# Study Guide: A Minibinder Against a Phage Acetyltransferase

The target is an acetyltransferase from an unclassified member of the Caudoviricetes; its sequence may be one domain of the protein.

Target sequence: MSGGVRSWEFKAHGAAGFASVVETDNELTLGMLRVRESQRMKGVGGRLLQRVCDYADKTGKPIYLYAVALGHGTTTLPLGLLIKFYERRGFIQRDDLDYCKMIRYPVNKEPTK

Starting binder sequence: SPLADMLVVTEFITVAMSEKGVDVDDLMRRAKAAQTVDEAKAVLRDAYKKLAANPHVWRALTGQQQMALRQAKKKFGV

The predicted pose of the binder on its target:
């Protein structure tokens, strides 16, 4: 029996951008990470991604994403730079995933309270 | 999961079409309601069909985006 699937997003302040997420019981999949053109290169994308990562850590869920194919209108970075952007947040490529698919494992923060 | 992957590809296609003025309200509604692989696959198939009917949207995509969409189409059998 599969659990429910929910789609939601984090929005940056001032409508500067958003990160969309598809959440299941066991994982998150990052859909789009978009930043308004006038707000690019100001760290908005990194902050949005960090919020998704923080949520993943709180919920104990890995995050999957496709680094190259699904960023319509929100990134024009060469593939190598886009991969490095995600790697700085702990995303890695694995042999058993599609070549452009990455995964991030949650960081254990021990929410003992 | 294949379900989440198909929903993400659907989102990409619908956003690309919407930015070019194509009406995607029905597809977005169906994608948000989808709870099974079969439902997500049906929505994804219809998203590709609508994209094919709007070649100006396809032509605006980068070569990398076009290749990724072709690979996803094969992967999910749509």
């Amino acid at each position: 029996m599969s659990g429910g699937v929910r789609s939601w997003e984090f929005k940056a302040h001032g409508a500067a951008g958003f990160a969309s997420v598809v959440e299941t019981d066991n994982e998150l999949t990052l859909g789009m990470l978009r930043v308004r053109e006038s707000q690019r290169m100001k760290g908005v994308g990194g902050r949005l991604l960090q919020r998704v990562c923080d949520y993943a850590d709180k919920t104990g869920k890995p995050i999957y994403l496709y680094a190259v194919a699904l960023g319509h209108g929100t990134t024009t970075l060469p593939l190598g730079l886009l991969i490095k952007f995600y790697e700085r947040r702990g995303f890695i490529q694995r042999d058993d995933l599609d070549y452009c698919k990455m995964i991030r494992y949650p960081v254990n923060k021990e929410p003992t309270k | 999961s294949p379900l989440a992957d198909m929903l993400v590809v659907t989102e990409f296609i619908t956003v690309a079409m919407s930015e070019k003025g194509v009406d995607v309200d029905d597809l977005m509604r169906r994608a948000k309601a989808a709870q099974t692989v079969d439902e997500a696959k049906a929505v994804l198939r219809d998203a590709y069909k609508k994209l094919a009917a709007n070649p100006h949207v396809w032509r605006a995509l980068t070569g990398q985006q076009q290749m990724a969409l072709r690979q996803a189409k094969k992967k999910f059998g749509v």

Every structure and every effect on binding described here is computed by a prediction model, and none has been measured in a laboratory.

## Round 1: positions 5 and 12

The starting design is the first parent sequence. Two substitutions are made together in the binder's first helix: D to E at position 5 and F to L at position 12. D5 hydrogen-bonds to the target's Y66 and forms a salt bridge with its K101, while F12 lies against the target's L70. Does the pair help or hurt?

Result: The pair ranks worse, and the parent sequence stays. E5 keeps the salt bridge with K101 but loses the bond to Y66 and comes near D98, a like charge. L12 has only slight contact with M32. Loss of the aromatic ring and the crowding of negative charges may both matter, but the round cannot separate them.

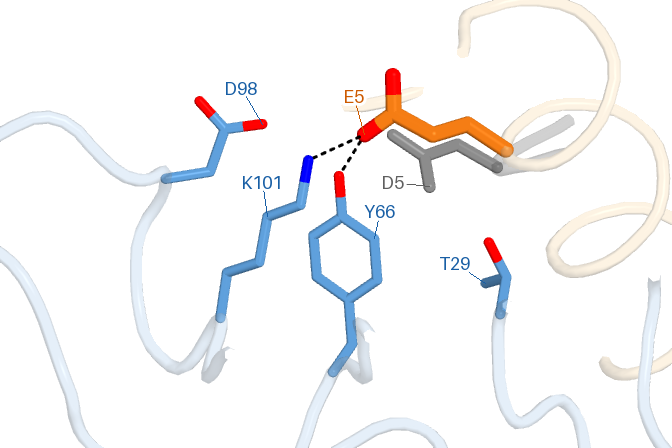
The substitution D to E at position 5, with the old side chain in gray, the new one in orange and the target's T29, Y66, D98 and K101 in blue. Only one of the repeated predictions is pictured each time, with dashes for its possible hydrogen bonds; the text follows the consensus of the predictions, so the two can differ.

## Round 2: positions 4 and 67

Next come A to I at position 4, in the first helix, and M to I at position 67, in the fifth. A4 is a small residue against the target's V22; M67 lightly touches the target's Y99. What does more bulk at 4, with a branched side chain at 67, do?

Result: A large predicted loss, so the parent sequence is unchanged. I4 reaches V22, T24, E27 and T29, yet the hydrogen bond from the backbone of S1 to the target's E27 disappears, and I67 has no lasting contact. Perhaps the larger side chain at 4 is too big for its space, though two substitutions changed at once.

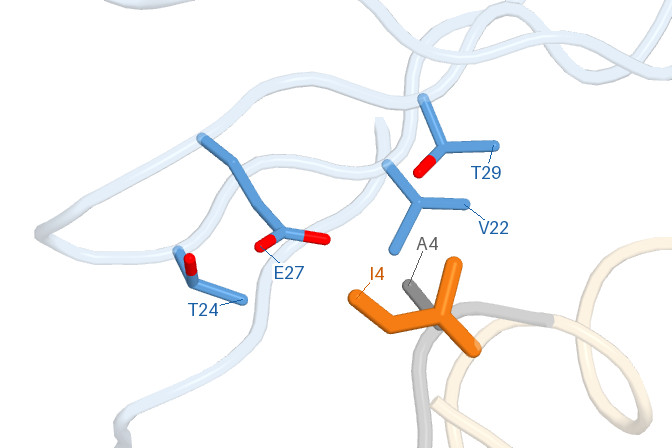
The substitution A to I at position 4, with the target's V22, T24, E27 and T29.

## Round 3: positions 7 and 35

The substitutions are L to F at position 7, in the first helix, and Q to E at position 35, in a loop. L7 rests on the target's V22, and the side chain of Q35 hydrogen-bonds to the backbone of the target's V5. Is a ring at 7 with a negative charge at 35 an improvement?

Result: By the model, this version is much less likely to bind, and it is set aside. F7 touches S7 as well as V22, and E35 sits against S2 instead of bonding to V5. The extra size at 7 may fit badly, but its share of the loss is unknown.

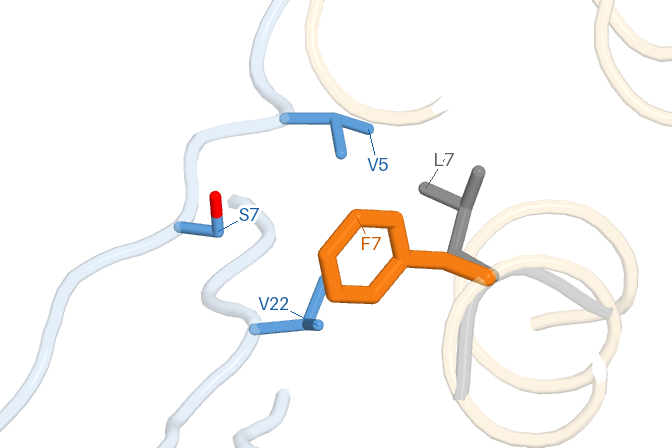
The substitution L to F at position 7, with the target's V5, S7 and V22.

## Round 4: positions 65 and 71

Both substitutions fall in the fifth helix: Q to V at position 65 and Q to F at position 71. Q65 only grazes the target's A69, and Q71 lies against Y99. Do two less polar side chains suit this region?

Result: Together they make a better predicted binder, which becomes the new parent sequence. V65 makes light contact with V68 and A69, while F71 moves to D98. In the first helix, V15 and A16 now meet the target's L70. A nonpolar V65 plausibly suits its nonpolar neighbors, but the gain belongs to the pair.

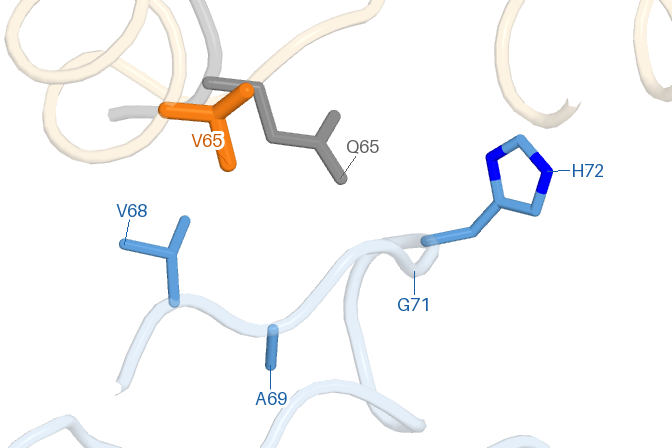
The substitution Q to V at position 65, with the target's V68, A69, G71 and H72.

## Round 5: positions 11 and 61

Here E becomes P at position 11, in the first helix, and L becomes T at position 61, in a loop. E11 hydrogen-bonds to the target's S20 and lies along M32; L61 has slight contact with L70. Can the interface absorb both?

Result: It is expected to hurt badly, and the parent sequence holds. P11 still meets M32 but cannot replace the bond to S20, and T61 loses touch with the target. The bond from Q35 to V5 goes too. Proline also tends to disrupt helices, a likely part of the problem, though T61 may contribute.

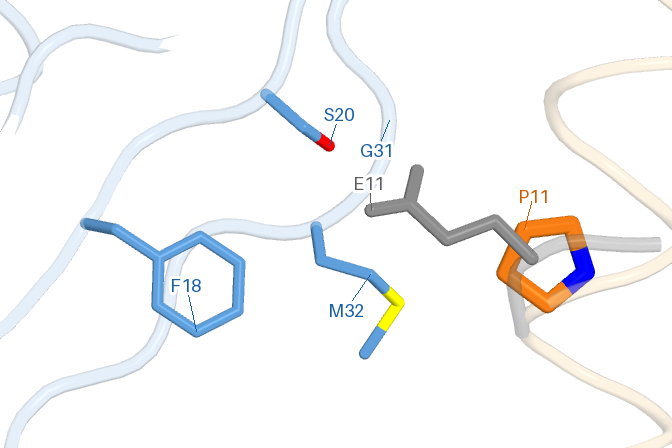
The substitution E to P at position 11, with the target's F18, S20, G31 and M32.

## Round 6: position 67

A single substitution, M to K at position 67 in the fifth helix, replaces a nonpolar side chain with a charged one. In the current parent sequence, M67 sits against the target's Y99. How much does that contact matter?

Result: Very little, by the model: the ranking is about the same, and the parent sequence is retained. K67 has only a faint contact with Y99, which suggests that this spot tolerates a polar, charged side chain.

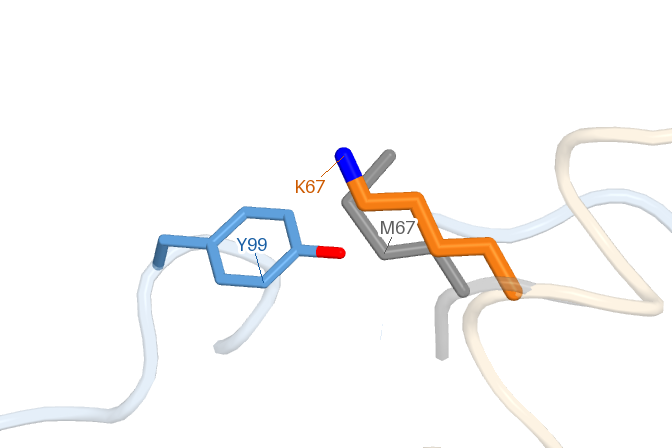
The substitution M to K at position 67, with the target's Y99.

## Round 7: position 4

Position 4 returns, now alone, with A to V. A4 still lies against the target's V22, and V is smaller than the I of Round 2. Is a modest increase in size acceptable?

Result: The substitution ranks worse and is not kept. V4 touches both V22 and T29, but S1 loses its backbone bond to E27, L7 leaves V22, and A68 leaves V68. The added bulk probably disturbs its neighbors more than its own new contact repays.

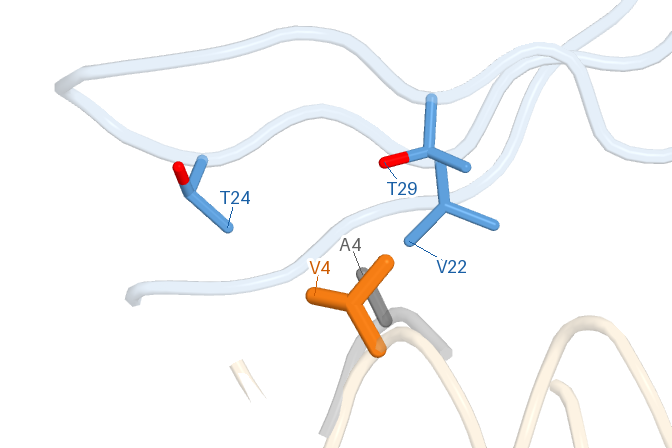
The substitution A to V at position 4, with the target's V22, T24 and T29.

## Round 8: positions 9 and 71

V to I at position 9, in the first helix, is joined by F to Q at position 71, in the fifth. V9 has no lasting contact with the target, and F71 rests on D98. The second substitution restores the residue of the starting design. Does the combination gain or lose?

Result: There is a predicted gain, and this version becomes the parent sequence. I9 reaches the target's Y66, as does F12, and Q71 returns to Y99. D5 loses its hydrogen bond to Y66, and A68 its contact with V68. The larger nonpolar I9 may help cover Y66, but the two substitutions are not tested apart.

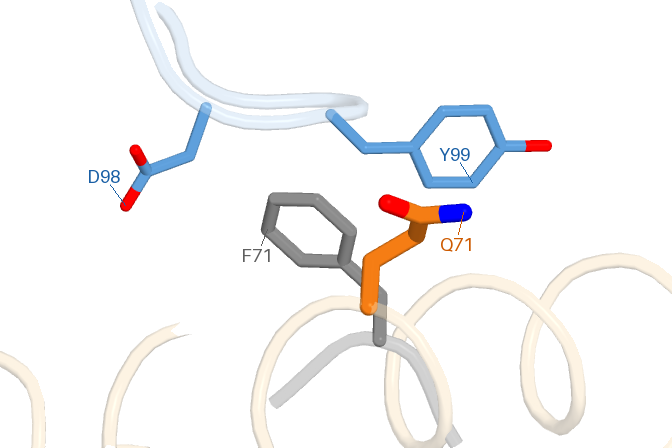
The substitution F to Q at position 71, with the target's D98 and Y99.

## Round 9: position 4

A to V at position 4 is tried again, now with I9 and Q71 in the parent sequence. A4 holds its place against the target's V22. Does the new background change the answer?

Result: No, and the predicted loss is now large, so A4 remains. V4 again adds T29 to V22, while L7 loses V22 and D5 loses its contact with Y66. As before, the likely reason is size.

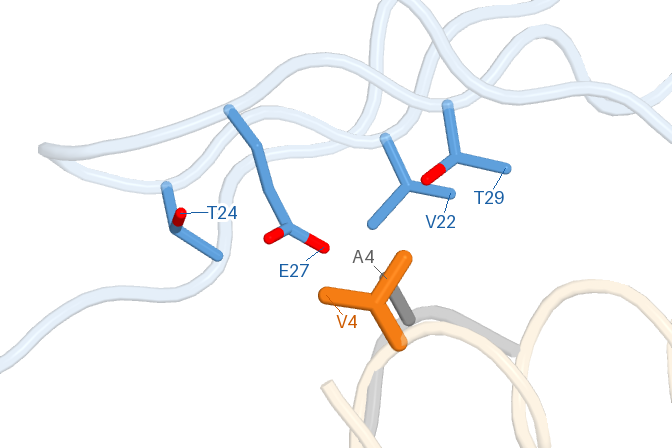
The substitution A to V at position 4 in the newer parent sequence, with the target's V22, T24, E27 and T29.

## Round 10: positions 11 and 35

Two polar residues become nonpolar: E to V at position 11 and Q to A at position 35. E11 bonds to the target's S20 and lies along M32; Q35 bonds to the backbone of V5. Are these polar contacts dispensable?

Result: Not as a pair: it is a far poorer predicted binder, and the parent sequence stands. V11 only skims S20 and M32, A35 only skims V5, and F12 loses Y66. Both hydrogen bonds are gone, a probable cause, but this round cannot say which counts more.

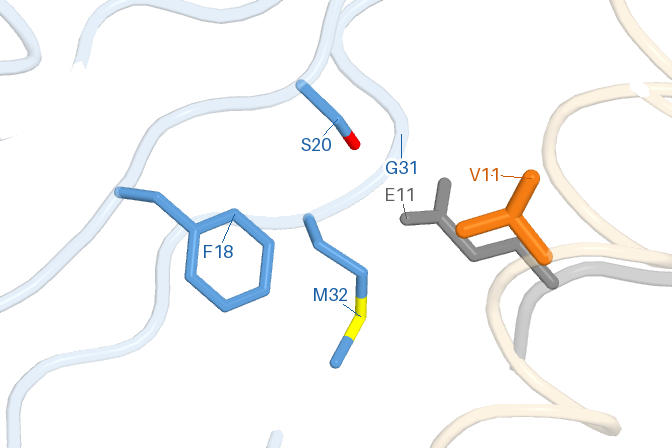
The substitution E to V at position 11, with the target's F18, S20, G31 and M32.

## Round 11: position 68

A to L at position 68, in the fifth helix, is made alone. A68 lies against the target's Y99. Is there room here for a larger nonpolar side chain?

Result: Apparently so: the substitution ranks better and enters the parent sequence. L68 spans Y66, V68 and Y99. V8 also gains Y66 and V65 gains L70, although D5 loses its contact with Y66. The larger nonpolar surface is the likely source of the improvement.

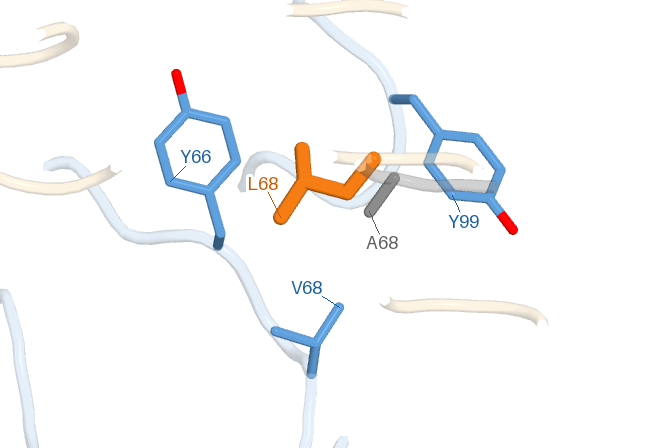
The substitution A to L at position 68, with the target's Y66, V68 and Y99.

## Round 12: position 35

Q to L at position 35, in the loop, is tested by itself. The side chain of Q35 hydrogen-bonds to the backbone of the target's V5. What is that bond worth?

Result: Little, it seems, since the ranking hardly moves; the parent sequence keeps Q35. L35 has just a light contact with V5. Its nonpolar character may partly make up for the missing bond.

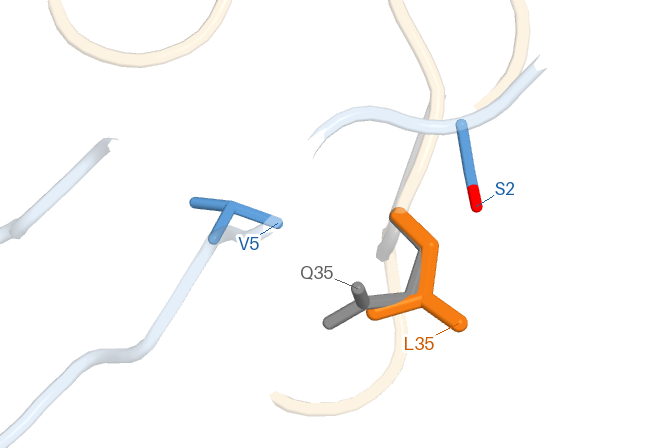
The substitution Q to L at position 35, with the target's S2 and V5.

## Round 13: positions 16 and 34

A to G at position 16, in the first helix, accompanies A to S at position 34, in a loop. A16 has no lasting contact with the target, and A34 slightly touches V5. Do such small changes register?

Result: The model sees no real difference, and the parent sequence is kept. G16 lightly meets L70, and S34 behaves much like A34. Nearby, L61 gains L70, and T62 gains hydrogen bonds to the backbones of A69 and L70. The contacts do not explain why these additions bring no benefit.

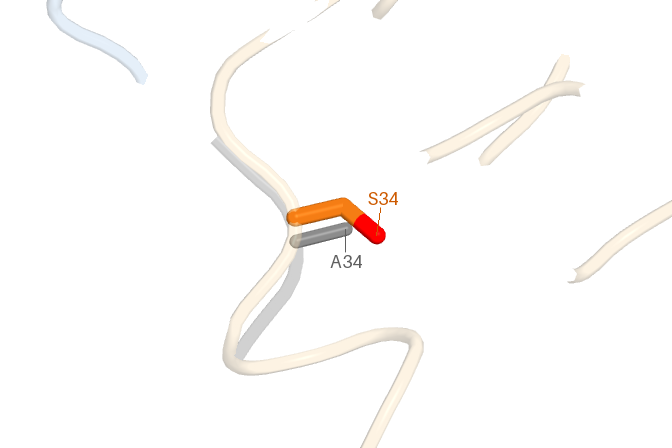
The substitution A to S at position 34, where no target residue is close enough to be drawn.

## Round 14: position 3

L to V at position 3 trims a nonpolar side chain at the start of the first helix. L3 lies against the target's V5. Does the lost length matter?

Result: The two versions rank about level, so L3 stays in the parent sequence. V3 keeps the contact with V5, which fits a spot that needs a nonpolar side chain more than a particular shape.

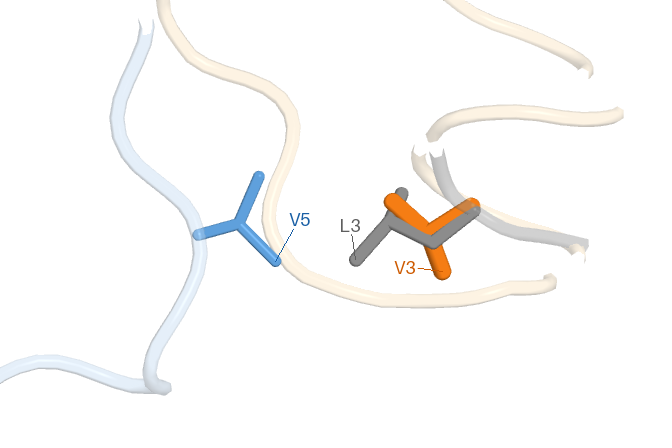
The substitution L to V at position 3, with the target's V5.

## Round 15: positions 1 and 68

S to K at position 1, in the loop before the first helix, is paired with L to M at position 68. The backbone of S1 hydrogen-bonds to the target's E27, and L68 covers Y66, V68 and Y99. Could a positive charge near E27 and a more flexible side chain at 68 do better?

Result: The pair is expected to hurt, and it is dropped. M68 touches the same three residues, but K1 only brushes E27 and the backbone bond is lost. That loss is one plausible reason, though M68 may share the blame.

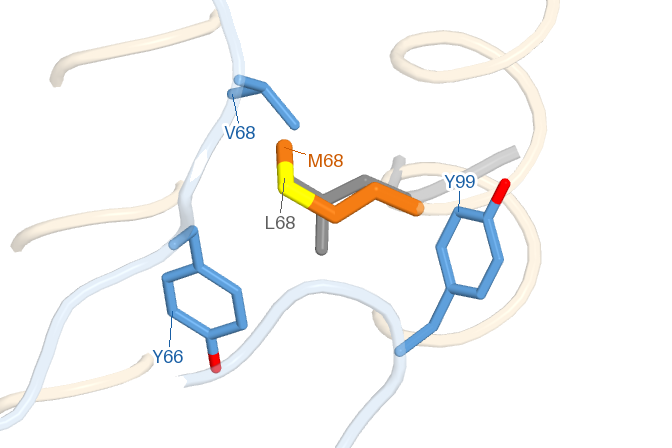
The substitution L to M at position 68, with the target's Y66, V68 and Y99.

## Round 16: position 11

E to I at position 11 puts a nonpolar side chain there with nothing else altered. E11 bonds to the target's S20 and lies along M32. Can nonpolar contact take over?

Result: No: the model gives a large loss, and the parent sequence keeps E11. I11 makes only weak contact with V22 and M32. The target's S20 probably needs a polar partner, which neither I, V nor P can offer through its side chain.

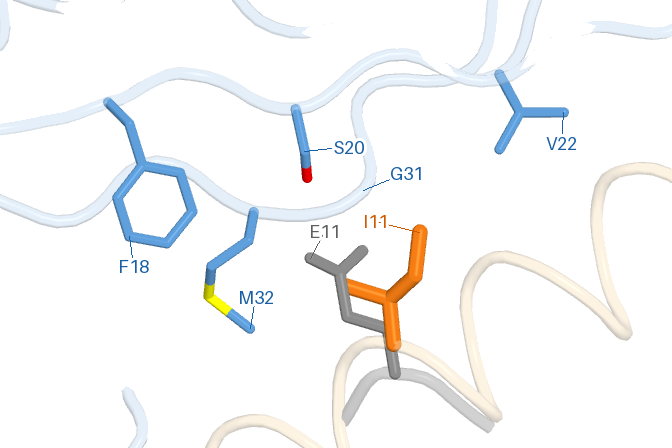
The substitution E to I at position 11, with the target's F18, S20, V22, G31 and M32.

## The final design

The best design is the parent sequence that emerged from Round 11. It differs from the starting design by I9, V65 and L68, with Q71 back in place, and it ranks far better by the model.

Final binder sequence: SPLADMLVITEFITVAMSEKGVDVDDLMRRAKAAQTVDEAKAVLRDAYKKLAANPHVWRALTGQVQMLLRQAKKKFGV

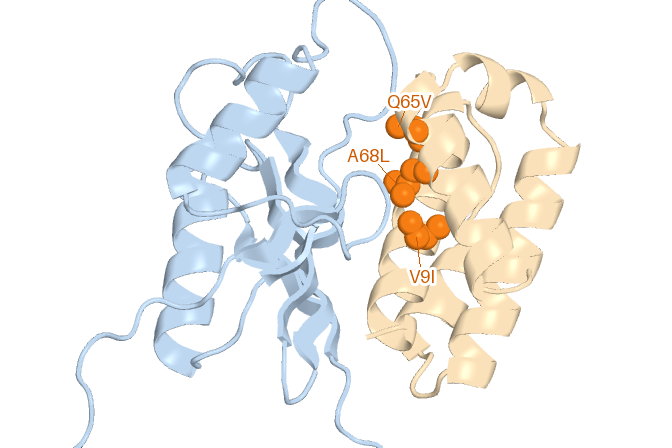
The whole final complex, with the target in pale blue, the binder in pale orange and the side chains that differ from the start as orange spheres.

## What this target wants from a binder

The predictions favor a first helix with a polar E at 11, facing the target's S20 and M32. All three nonpolar replacements rank far worse, one of them alone. They also favor a small A at 4, beside V22: V alone fails twice, and I fails in a pair.

On the fifth helix, a larger nonpolar side chain at 68 is favored, where L covers Y66, V68 and Y99. I at 9 and V at 65 appear in improved designs, but each arrived with a change at 71, so their separate worth is unproven. Position 71 itself is unsettled, since both F and Q occur in gains.

D5, F12, L7 and the backbone bond of S1 look worth keeping, with less certainty, because their replacements were tested only in pairs. V8, V15, E19 and K75 also contact the target in the final model, but were never varied.

Some positions look forgiving: 3 accepts L or V, 35 accepts Q or L, and 67 accepts M or K. The predictions advise against extra bulk at 4 and against losing the polar group at 11. They also show that more contacts at one residue do not guarantee a better design.